# Nanobody substitutions against a Nocardia phage tail assembly protein

The site on this phage tail assembly protein from Nocardia posed a mixed chemical problem. Its helices placed leucines and an isoleucine among lysine, arginine and glutamate side chains, beside a short nonpolar strand. A binder had to cover the hydrophobic surface without burying the neighbouring charges unpaired.

Target sequence: MTSPAAGKFAQPAPVKDDFTYTVDGTDIVLPSLSYLKPGLVRRIRRLGDVDAMYTLLELSLTVDALAALDEMEPDAYHEFLEAWRAHSGLSLGES

Starting nanobody (VHH) sequence: EVQLVESGGGVVQPGGSLRLSCAASGFPLDDNANYWYRQAAGIERELIASIFILGRTYYVDSVKGRFTISRDNSENTMYLQMNSLRAEDTGLYYCAAKYISSRGFQLYWGQGTLVTVSS

Backbone model:
């Protein structure tokens, strides 16, 4: 087994900082899912998973950012959601 | 009981300033998206400013650079600082909050505060 190049770091599983993503030149900024305020978590956990995600989008994003998301192809949209989960430490681990 | 109460409206000359307040009770503002709307006579309410849970803000072009939305979480109060006021800014100003509960989303409105800009 070969060692990777110098400078390798362990990937942090949960990231506290806001999640940033770009769609057609529009910046999407969302909270880390693992660092939501507990009161907010308690209120949204009673929703289905899809409704909870859309709720967070509407609570976090400007009209321009929502419009950019609304125009995404479904596969690209799912990649965006997975990137947000990964940033939040909810991704599958590295092999 | 969820309530939003606006205050701070009044009469001001063009070029003047006013600061509107929106005091919330029954829910924390900082867990919700919060909005300022205005309504001129005979016209539908228009969104003019928003503040989101991460503190990001949005302004329509007609007020950008002149109005500033802000939130004081310790007082559970949102503000709209309005500078360089113009006659076309005259209208009823409403605060609103998109509140999420165990039963889903609800949009709550204040009763409005009147701003009159006249020369």
């Amino acid at each position: 087994m070969t060692s990777p190049a110098a400078g390798k770091f362990a990937q942090p599983a949960p990231v506290k900082d806001d999640f940033t993503y770009t769609v057609d030149g529009t910046d999407i900024v969302l909270p880390s899912l693992s660092y939501l305020k507990p009161g907010l978590v308690r209120r949204i956990r009673r929703l289905g998973d899809v409704d909870a995600m859309y709720t967070l989008l509407e609570l976090s994003l400007t009209v321009d950012a929502l419009a950019a998301l609304d125009e995404m192809e479904p596969d690209a949209y799912h990649e965006f959601l997975e990137a947000w989960r990964a940033h939040s430490g909810l991704s599958l681990g590295e092999s | 009981e969820v309530q939003l109460v606006e205050s701070g409206g009044g009469v001001v000359q063009p070029g003047g300033s006013l600061r509107l307040s929106c005091a919330a009770s029954g829910f924390p503002l900082d867990d919700n998206a919060n909005y300022w709307y205005r309504q001129a006579a005979g016209i539908e309410r228009e969104l003019i400013a928003s503040i989101f849970i991460l503190g990001r803000t949005y302004y329509v072009d007609s007020v950008k650079g002149r109005f500033t939305i802000s939130r004081d979480n310790s007082e559970n109060t949102m503000y709209l600082q309005m500078n360089s006021l113009r006659a076309e800014d005259t209208g009823l100003y409403y605060c609103a909050a998109k509140y999420i509960s165990s039963r889903g989303f609800q949009l709550y409105w204040g009763q409005g505060t009147l701003v009159t800009v006249s020369s």

Residues were numbered sequentially along each chain, not by an antibody scheme. Nothing was tested at the bench, and all structures and effects on binding were computed.

In the starting complex, Asp30 and Asp31 of the binder's CDR1 loop formed salt bridges with target Lys37, and Asp31 also paired with target Arg43. In CDR2, Phe52 covered target residues Leu59 to Thr62, Ile53 made a main-chain hydrogen bond with Leu59, and Leu54 lay against the strand. In CDR3, Lys98 paired with target Glu58, while Ile100 and Phe105 met target Thr55. Each design was built on the current lead, initially this nanobody, and compared with it.

## CDR1 and the strand-facing side of CDR2

In design 1, histidine in place of Tyr35 and valine in place of Leu54 left predicted binding about as it was. The binder nevertheless shifted on the target. His35 hydrogen-bonded to target Asp70, Val54 left the strand and only grazed target Glu58, and binder Asp31 lost both salt bridges. The new contacts may have offset the losses, and the starting nanobody remained the current lead.

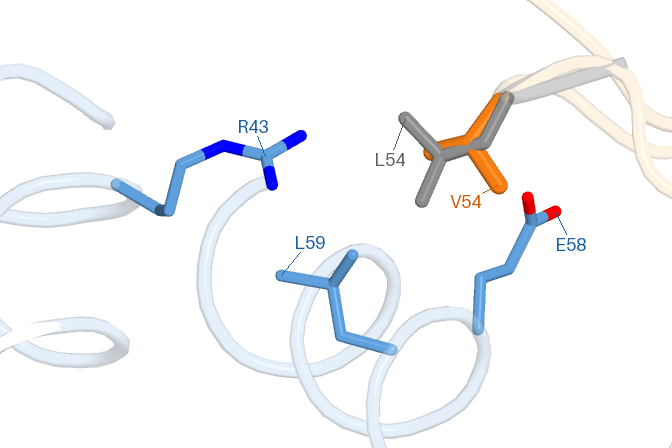
Valine in place of Leu54, with the old binder laid onto the new pose, the old side chain in gray, the new one in orange, and target Arg43, Glu58 and Leu59 in blue. Only one of the repeated predictions is pictured each time, with dashes for its possible hydrogen bonds; the text goes by what most predictions agree on, which may be fewer bonds.

Introduced into the current lead, glutamate in place of Asp31 and alanine in place of Arg56 greatly boosted predicted binding in design 2. Glu31 kept the salt bridges to target Lys37 and Arg43, and added contact with Gly39 and a hydrogen bond to the Leu40 backbone. Its extra methylene plausibly let the carboxylate reach the helix. Ala56 gave up the arginine's contact with target Val29. The gain could not be assigned to either substitution alone, and both were carried forward.

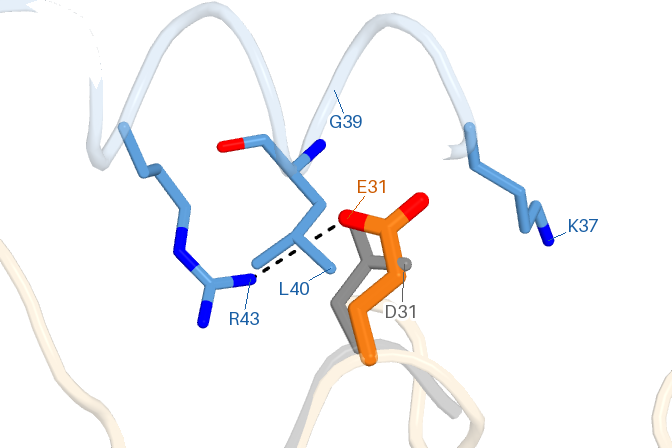
Glutamate in place of Asp31, with target Lys37, Gly39, Leu40 and Arg43.

Tyrosine in place of Asn32 and glutamine in place of Leu54 were predicted to make design 3 hold the target far less tightly. Asn32 had hydrogen-bonded to target Arg43, and Leu54 had covered target Asp18, Val29, Leu30 and Pro31. The variant could not be placed reliably, so no new contacts explained the loss.

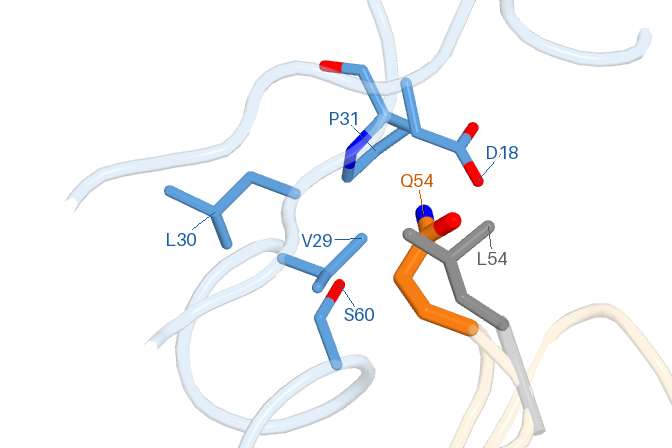
Glutamine in place of Leu54, laid onto the earlier design's pose, with target Asp18, Val29, Leu30 and Pro31.

In design 4, threonine in place of Leu54 and leucine in place of Phe105 strengthened modelled binding. Thr54 retained the contacts with target Asp18, Val29, Leu30 and Pro31, and binder Ile53 now also reached Pro31. Phe105 had lacked a stable contact in the current lead, whereas Leu105 settled against target Glu58 and Leu59. The smaller side chains may have fitted better, although their effects were not separated. This design became the current lead.

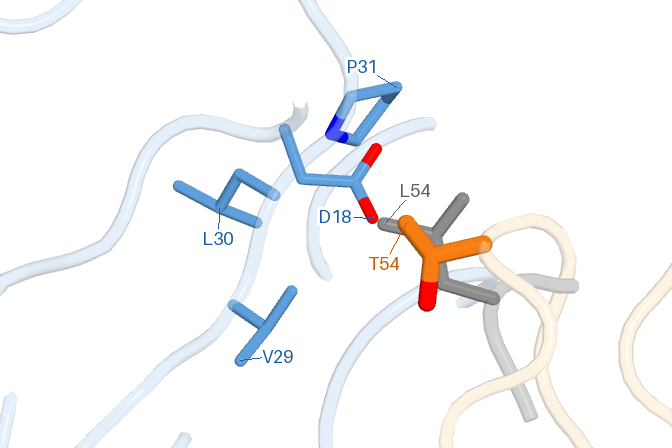
Threonine in place of Leu54, with target Asp18, Val29, Leu30 and Pro31.

## The surface around target Leu59

Swapped in together, asparagine in place of Phe52 and arginine in place of Lys98 severely impaired predicted binding in design 5. They removed the ring covering target Leu59 to Thr62 and reshaped the cation paired with target Glu58. No dependable bound structure emerged to show which mattered more.

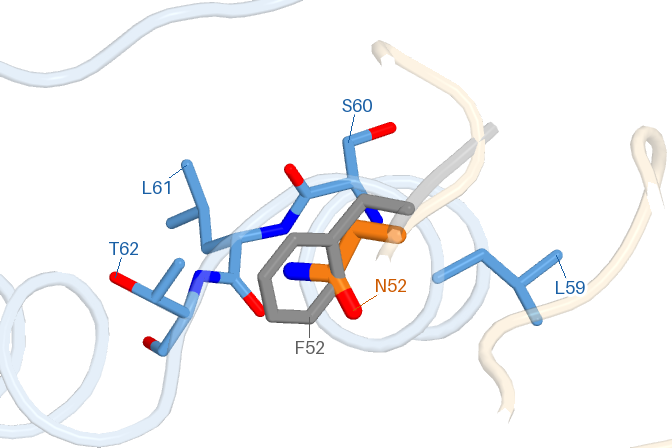
Asparagine in place of Phe52, with target Leu59, Ser60, Leu61 and Thr62.

With threonine in place of Phe52 and leucine in place of Ile53, design 6 was expected to bind less tightly. Thr52 gained a hydrogen bond to the backbone of target Ser60 but did not reach Leu59, while Leu53 preserved the main-chain bond to that residue. In CDR1, Asp30 and Glu31 lost packing against target Lys37, Gly39 and Leu40, suggesting a disturbance beyond the substituted loop.

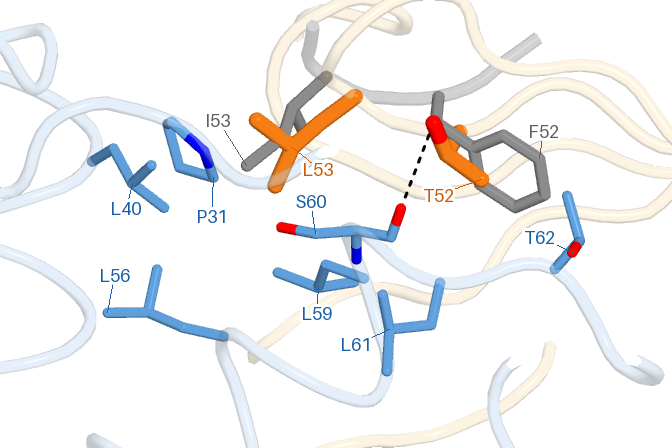
Threonine in place of Phe52 and leucine in place of Ile53, with target Pro31, Leu40, Leu56 and Leu59 to Thr62.

In design 7, leucine in place of Ile53 alone weakened predicted binding. The main-chain bond to target Leu59 survived, but the side chain exchanged target Pro31 for Leu40, and CDR1 again lost some packing. Because these amino acids are isomers, the result pointed to shape rather than size. This substitution might also have accounted for the decline in design 6.

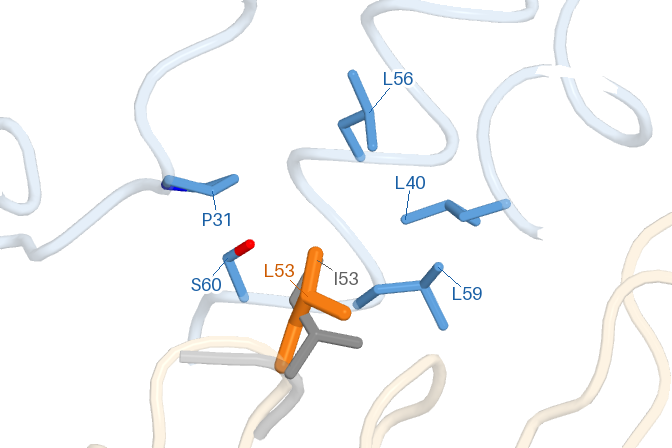
Leucine in place of Ile53, with target Pro31, Leu40, Leu56, Leu59 and Ser60.

Placed in the current lead, valine in place of Ile53 and isoleucine in place of Leu105 sharply reduced computed binding in design 8. Val53 kept the main-chain bond but touched target Ser60 instead of Pro31, and Ile105 touched target Thr55 instead of Leu59. Each thus traded a nonpolar partner for a more polar one, a possible reason why two conservative substitutions cost so much.

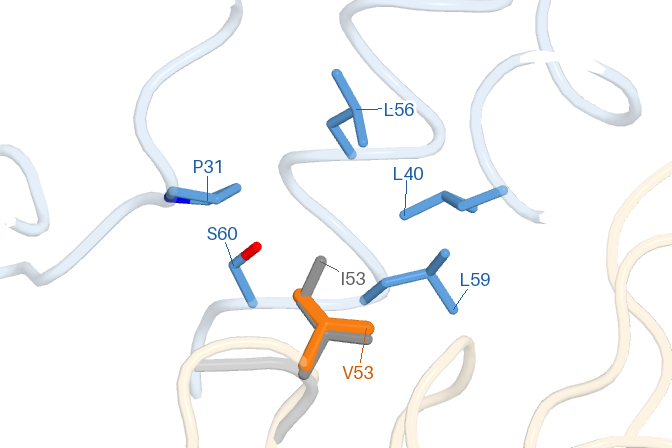
Valine in place of Ile53, with target Pro31, Leu40, Leu56, Leu59 and Ser60.

## CDR1 and CDR3 along the target helices

Threonine in place of Glu31 and methionine in place of Ala33 made design 9 a far weaker binder in the prediction. Threonine could not reproduce the salt bridge to target Arg43, and methionine added bulk where alanine had rested on target Leu59. Both explanations remained tentative because the variant's position on the target was uncertain.

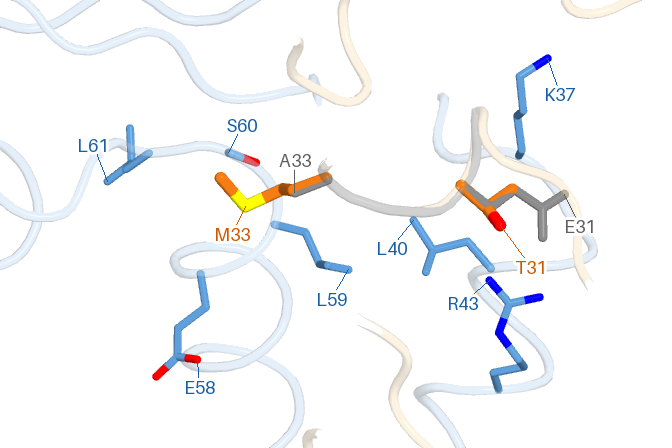
Threonine in place of Glu31 and methionine in place of Ala33, laid onto the earlier design's pose, with target Lys37, Leu40, Arg43 and Glu58 to Leu61.

In design 10, glycine in place of Ser101 left modelled binding essentially unchanged. Neither residue engaged the target consistently, and the loss of contact between binder Ile100 and target Leu59 carried no evident cost. The substitution was not retained.

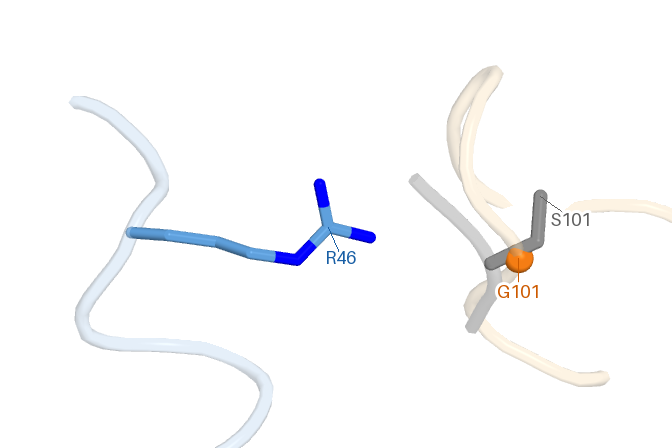
Glycine in place of Ser101, with target Arg46.

Added to the current lead, glutamate in place of Asp30 and tyrosine in place of Phe52 impaired predicted binding in design 11. Glu30 kept the salt bridge to target Lys37 but no longer lay closely against it, and binder Ile100 lost target Leu59. Tyr52 covered the same residues as phenylalanine. These modest contact changes did not clearly explain the decline.

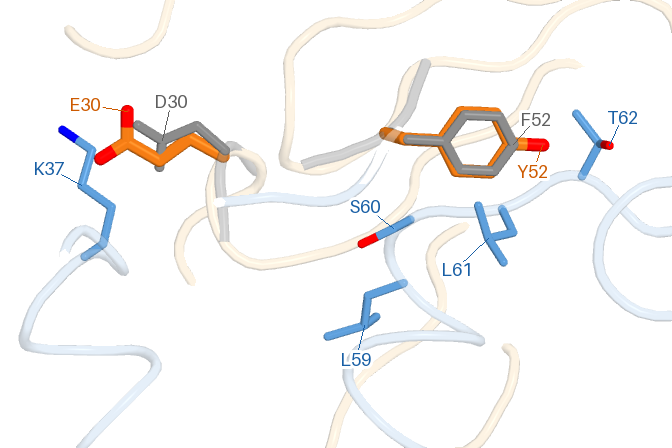
Tyrosine in place of Phe52 and glutamate in place of Asp30, with target Lys37 and Leu59 to Thr62.

Alanine in place of Tyr35 and valine in place of Ile100 were predicted to loosen the hold of design 12. Ile100 had spanned target Arg43, Thr55 and Leu59, but the shorter valine reached only Arg43. Ala35 lost the tyrosine's marginal contact with target Glu58, and the salt bridge from binder Lys98 to Glu58 also disappeared. Either reduction in size could have contributed.

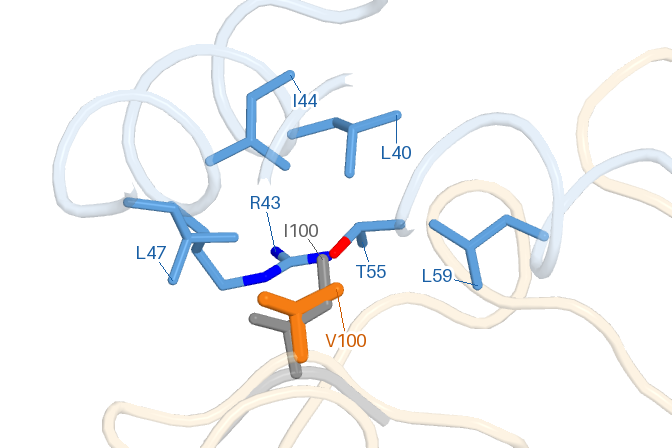
Valine in place of Ile100, with target Leu40, Arg43, Ile44, Leu47, Thr55 and Leu59.

In design 13, tryptophan in place of Glu31 weakened computed binding. The indole still lay against target Lys37, Gly39 and Arg43, but the salt bridge to Arg43 and the hydrogen bond to the Leu40 backbone were gone. This single substitution suggested that bulk could not replace a carboxylate at this basic patch.

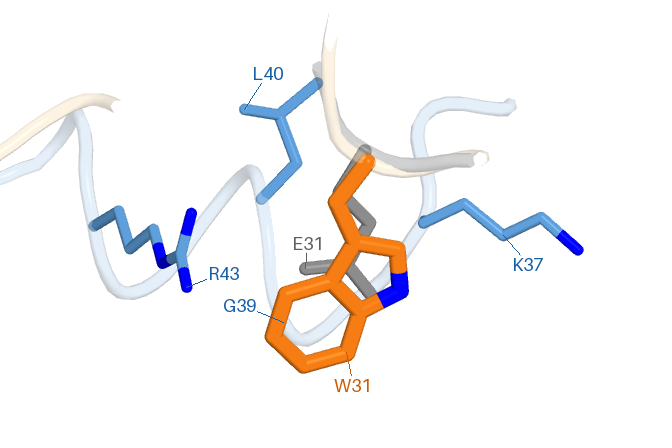
Tryptophan in place of Glu31, with target Lys37, Gly39, Leu40 and Arg43.

Introduced alone, serine in place of Asn32 boosted predicted binding in design 14. Asparagine had only brushed target Arg43 and Leu59, and serine only brushed Leu59, so the benefit was probably indirect. Binder Tyr99 gained packing and a hydrogen bond with target Arg43, and binder Lys98 reached Leu59 as Ile100 left it. The smaller side chain may have given CDR3 room to settle. This design became the current lead.

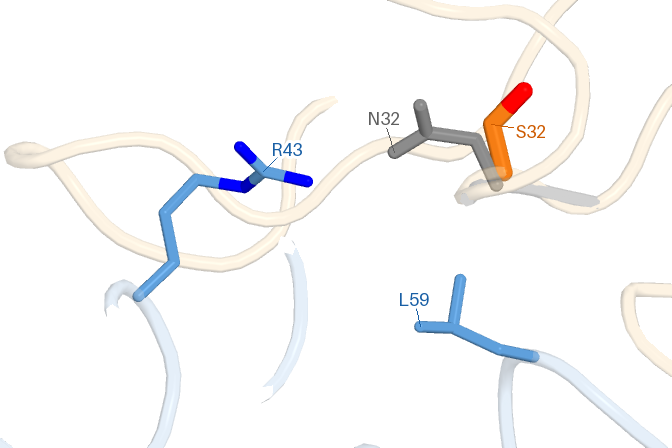
Serine in place of Asn32, with target Arg43 and Leu59.

## The CDR2 and CDR3 contact surfaces

With asparagine in place of Phe52 and leucine in place of Thr54, design 15 was expected to bind far less tightly. Asn52 hydrogen-bonded to the backbone of target Ser60 but gave up Leu59, Leu61 and Thr62. Leu54 kept the strand contacts without reaching target Asp18, and CDR1 lost packing. Since earlier leads had accommodated Leu54, removal of the ring was the likelier main cause, though it was not isolated.

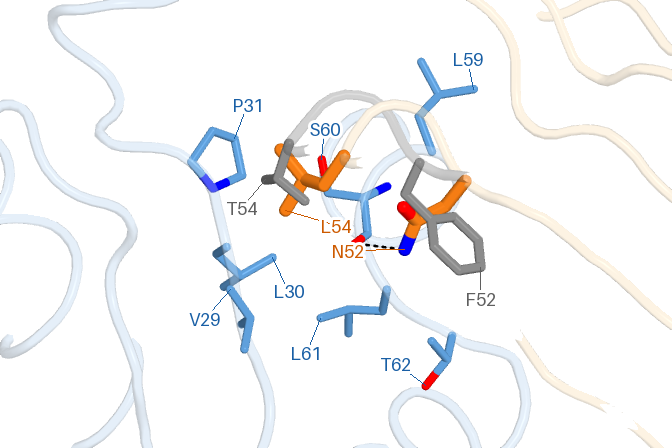
Leucine in place of Thr54 and asparagine in place of Phe52, with target Val29 to Pro31 and Leu59 to Thr62.

In design 16, glycine in place of Ser101, now alongside Ser32, left predicted binding about the same. Serine had made no lasting contact and glycine only skimmed target Arg43, consistent with a peripheral position. Ser101 was kept.

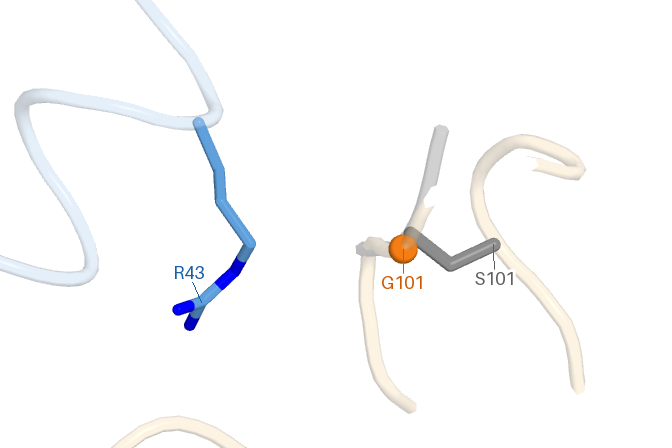
Glycine in place of Ser101, with target Arg43.

Swapped into the current lead, histidine in place of Phe52 and arginine in place of Ile100 did not appreciably alter modelled binding in design 17. His52 lost target Leu59 but still covered Ser60 to Thr62 and hydrogen-bonded to the Leu61 backbone. Arg100 left target Arg43, lay along target Leu47 and Thr55, hydrogen-bonded to the latter and formed a salt bridge with target Asp51. Gains and losses may have balanced, and neither substitution was carried forward.

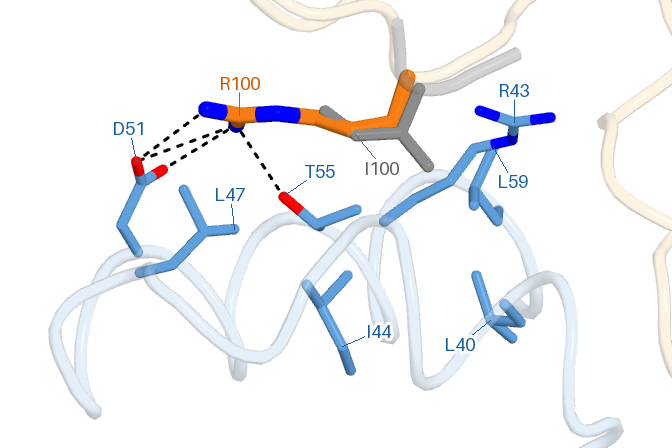
Arginine in place of Ile100, with target Arg43, Leu47, Asp51 and Thr55 among the surrounding residues.

Serine in place of Phe52 and leucine in place of Ile100 were predicted to make design 18 bind less tightly. Ser52 contacted only target Ser60, bonding to its backbone, and binder Glu31 lost packing against target Gly39 and Leu40. Leu100 added nonpolar contacts with target Ile44 and Leu47, but these apparently did not make up for the losses.

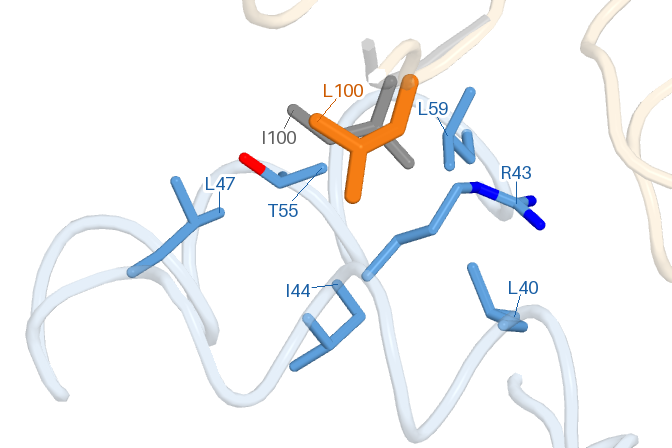
Leucine in place of Ile100, with target Leu40, Arg43, Ile44, Leu47, Thr55 and Leu59.

In design 19, tryptophan in place of both Ile53 and Lys98 greatly weakened predicted binding. Both original residues had rested against target Leu59, and Lys98 had paired with target Glu58. Crowding and loss of charge were plausible causes, but no reliable complex was obtained to confirm either.

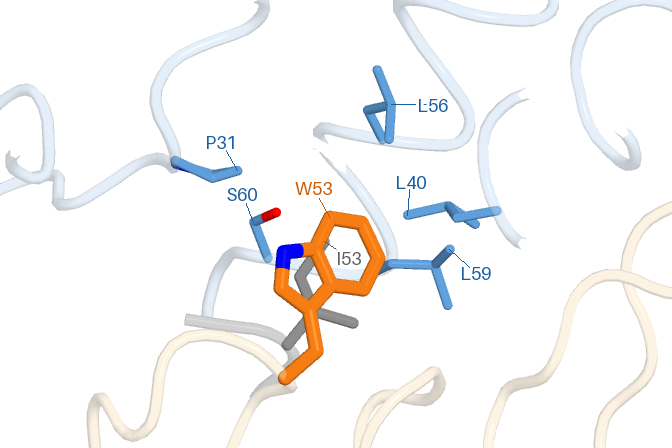
Tryptophan in place of Ile53, with target Pro31, Leu40, Leu56, Leu59 and Ser60.

## The interface as a whole

Design 14 was the best overall, with a confidently modelled interface and far stronger predicted binding than the starting nanobody. It differed from the start at Glu31, Ser32, Thr54, Ala56 and Leu105.

Final nanobody sequence: EVQLVESGGGVVQPGGSLRLSCAASGFPLDESANYWYRQAAGIERELIASIFITGATYYVDSVKGRFTISRDNSENTMYLQMNSLRAEDTGLYYCAAKYISSRGLQLYWGQGTLVTVSS

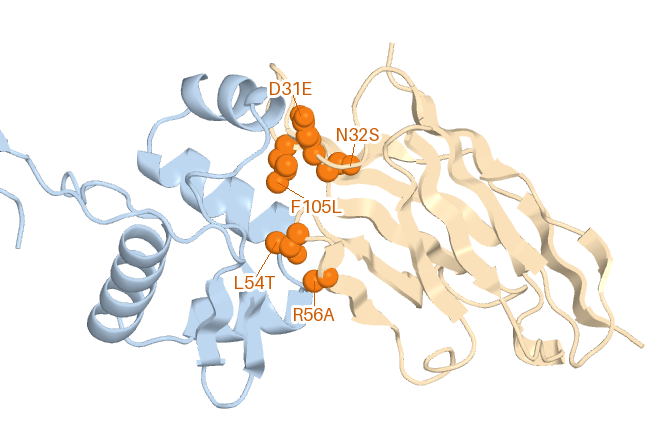
The whole final complex, with the target in pale blue, the binder in pale orange and the side chains that differ from the start as orange spheres.

The predictions favored closely fitted nonpolar side chains around target Leu59, flanked by complementary charges. Binder Ala33, Phe52, Ile53 and Leu105 formed that centre, with Ile53 also supplying a main-chain hydrogen bond. The binder's acidic Asp30 and Glu31 met target Lys37 and Arg43, its Tyr99 and Ile100 further engaged Arg43, and its basic Lys98 paired with target Glu58. Smaller binder residues were favored nearby: Ser32 on its own, and Thr54 and Ala56 within paired substitutions.

Single substitutions argued against replacing the binder's Glu31 with a bulky aromatic or changing the branching of Ile53. Paired substitutions argued, less directly, against small polar residues at binder position 52 and large ones at 32, 33, 53 and 98. Additional contacts in one loop were no guarantee of improvement, and the predictions favored binders that covered the hydrophobic centre while keeping the charge pairs on both sides.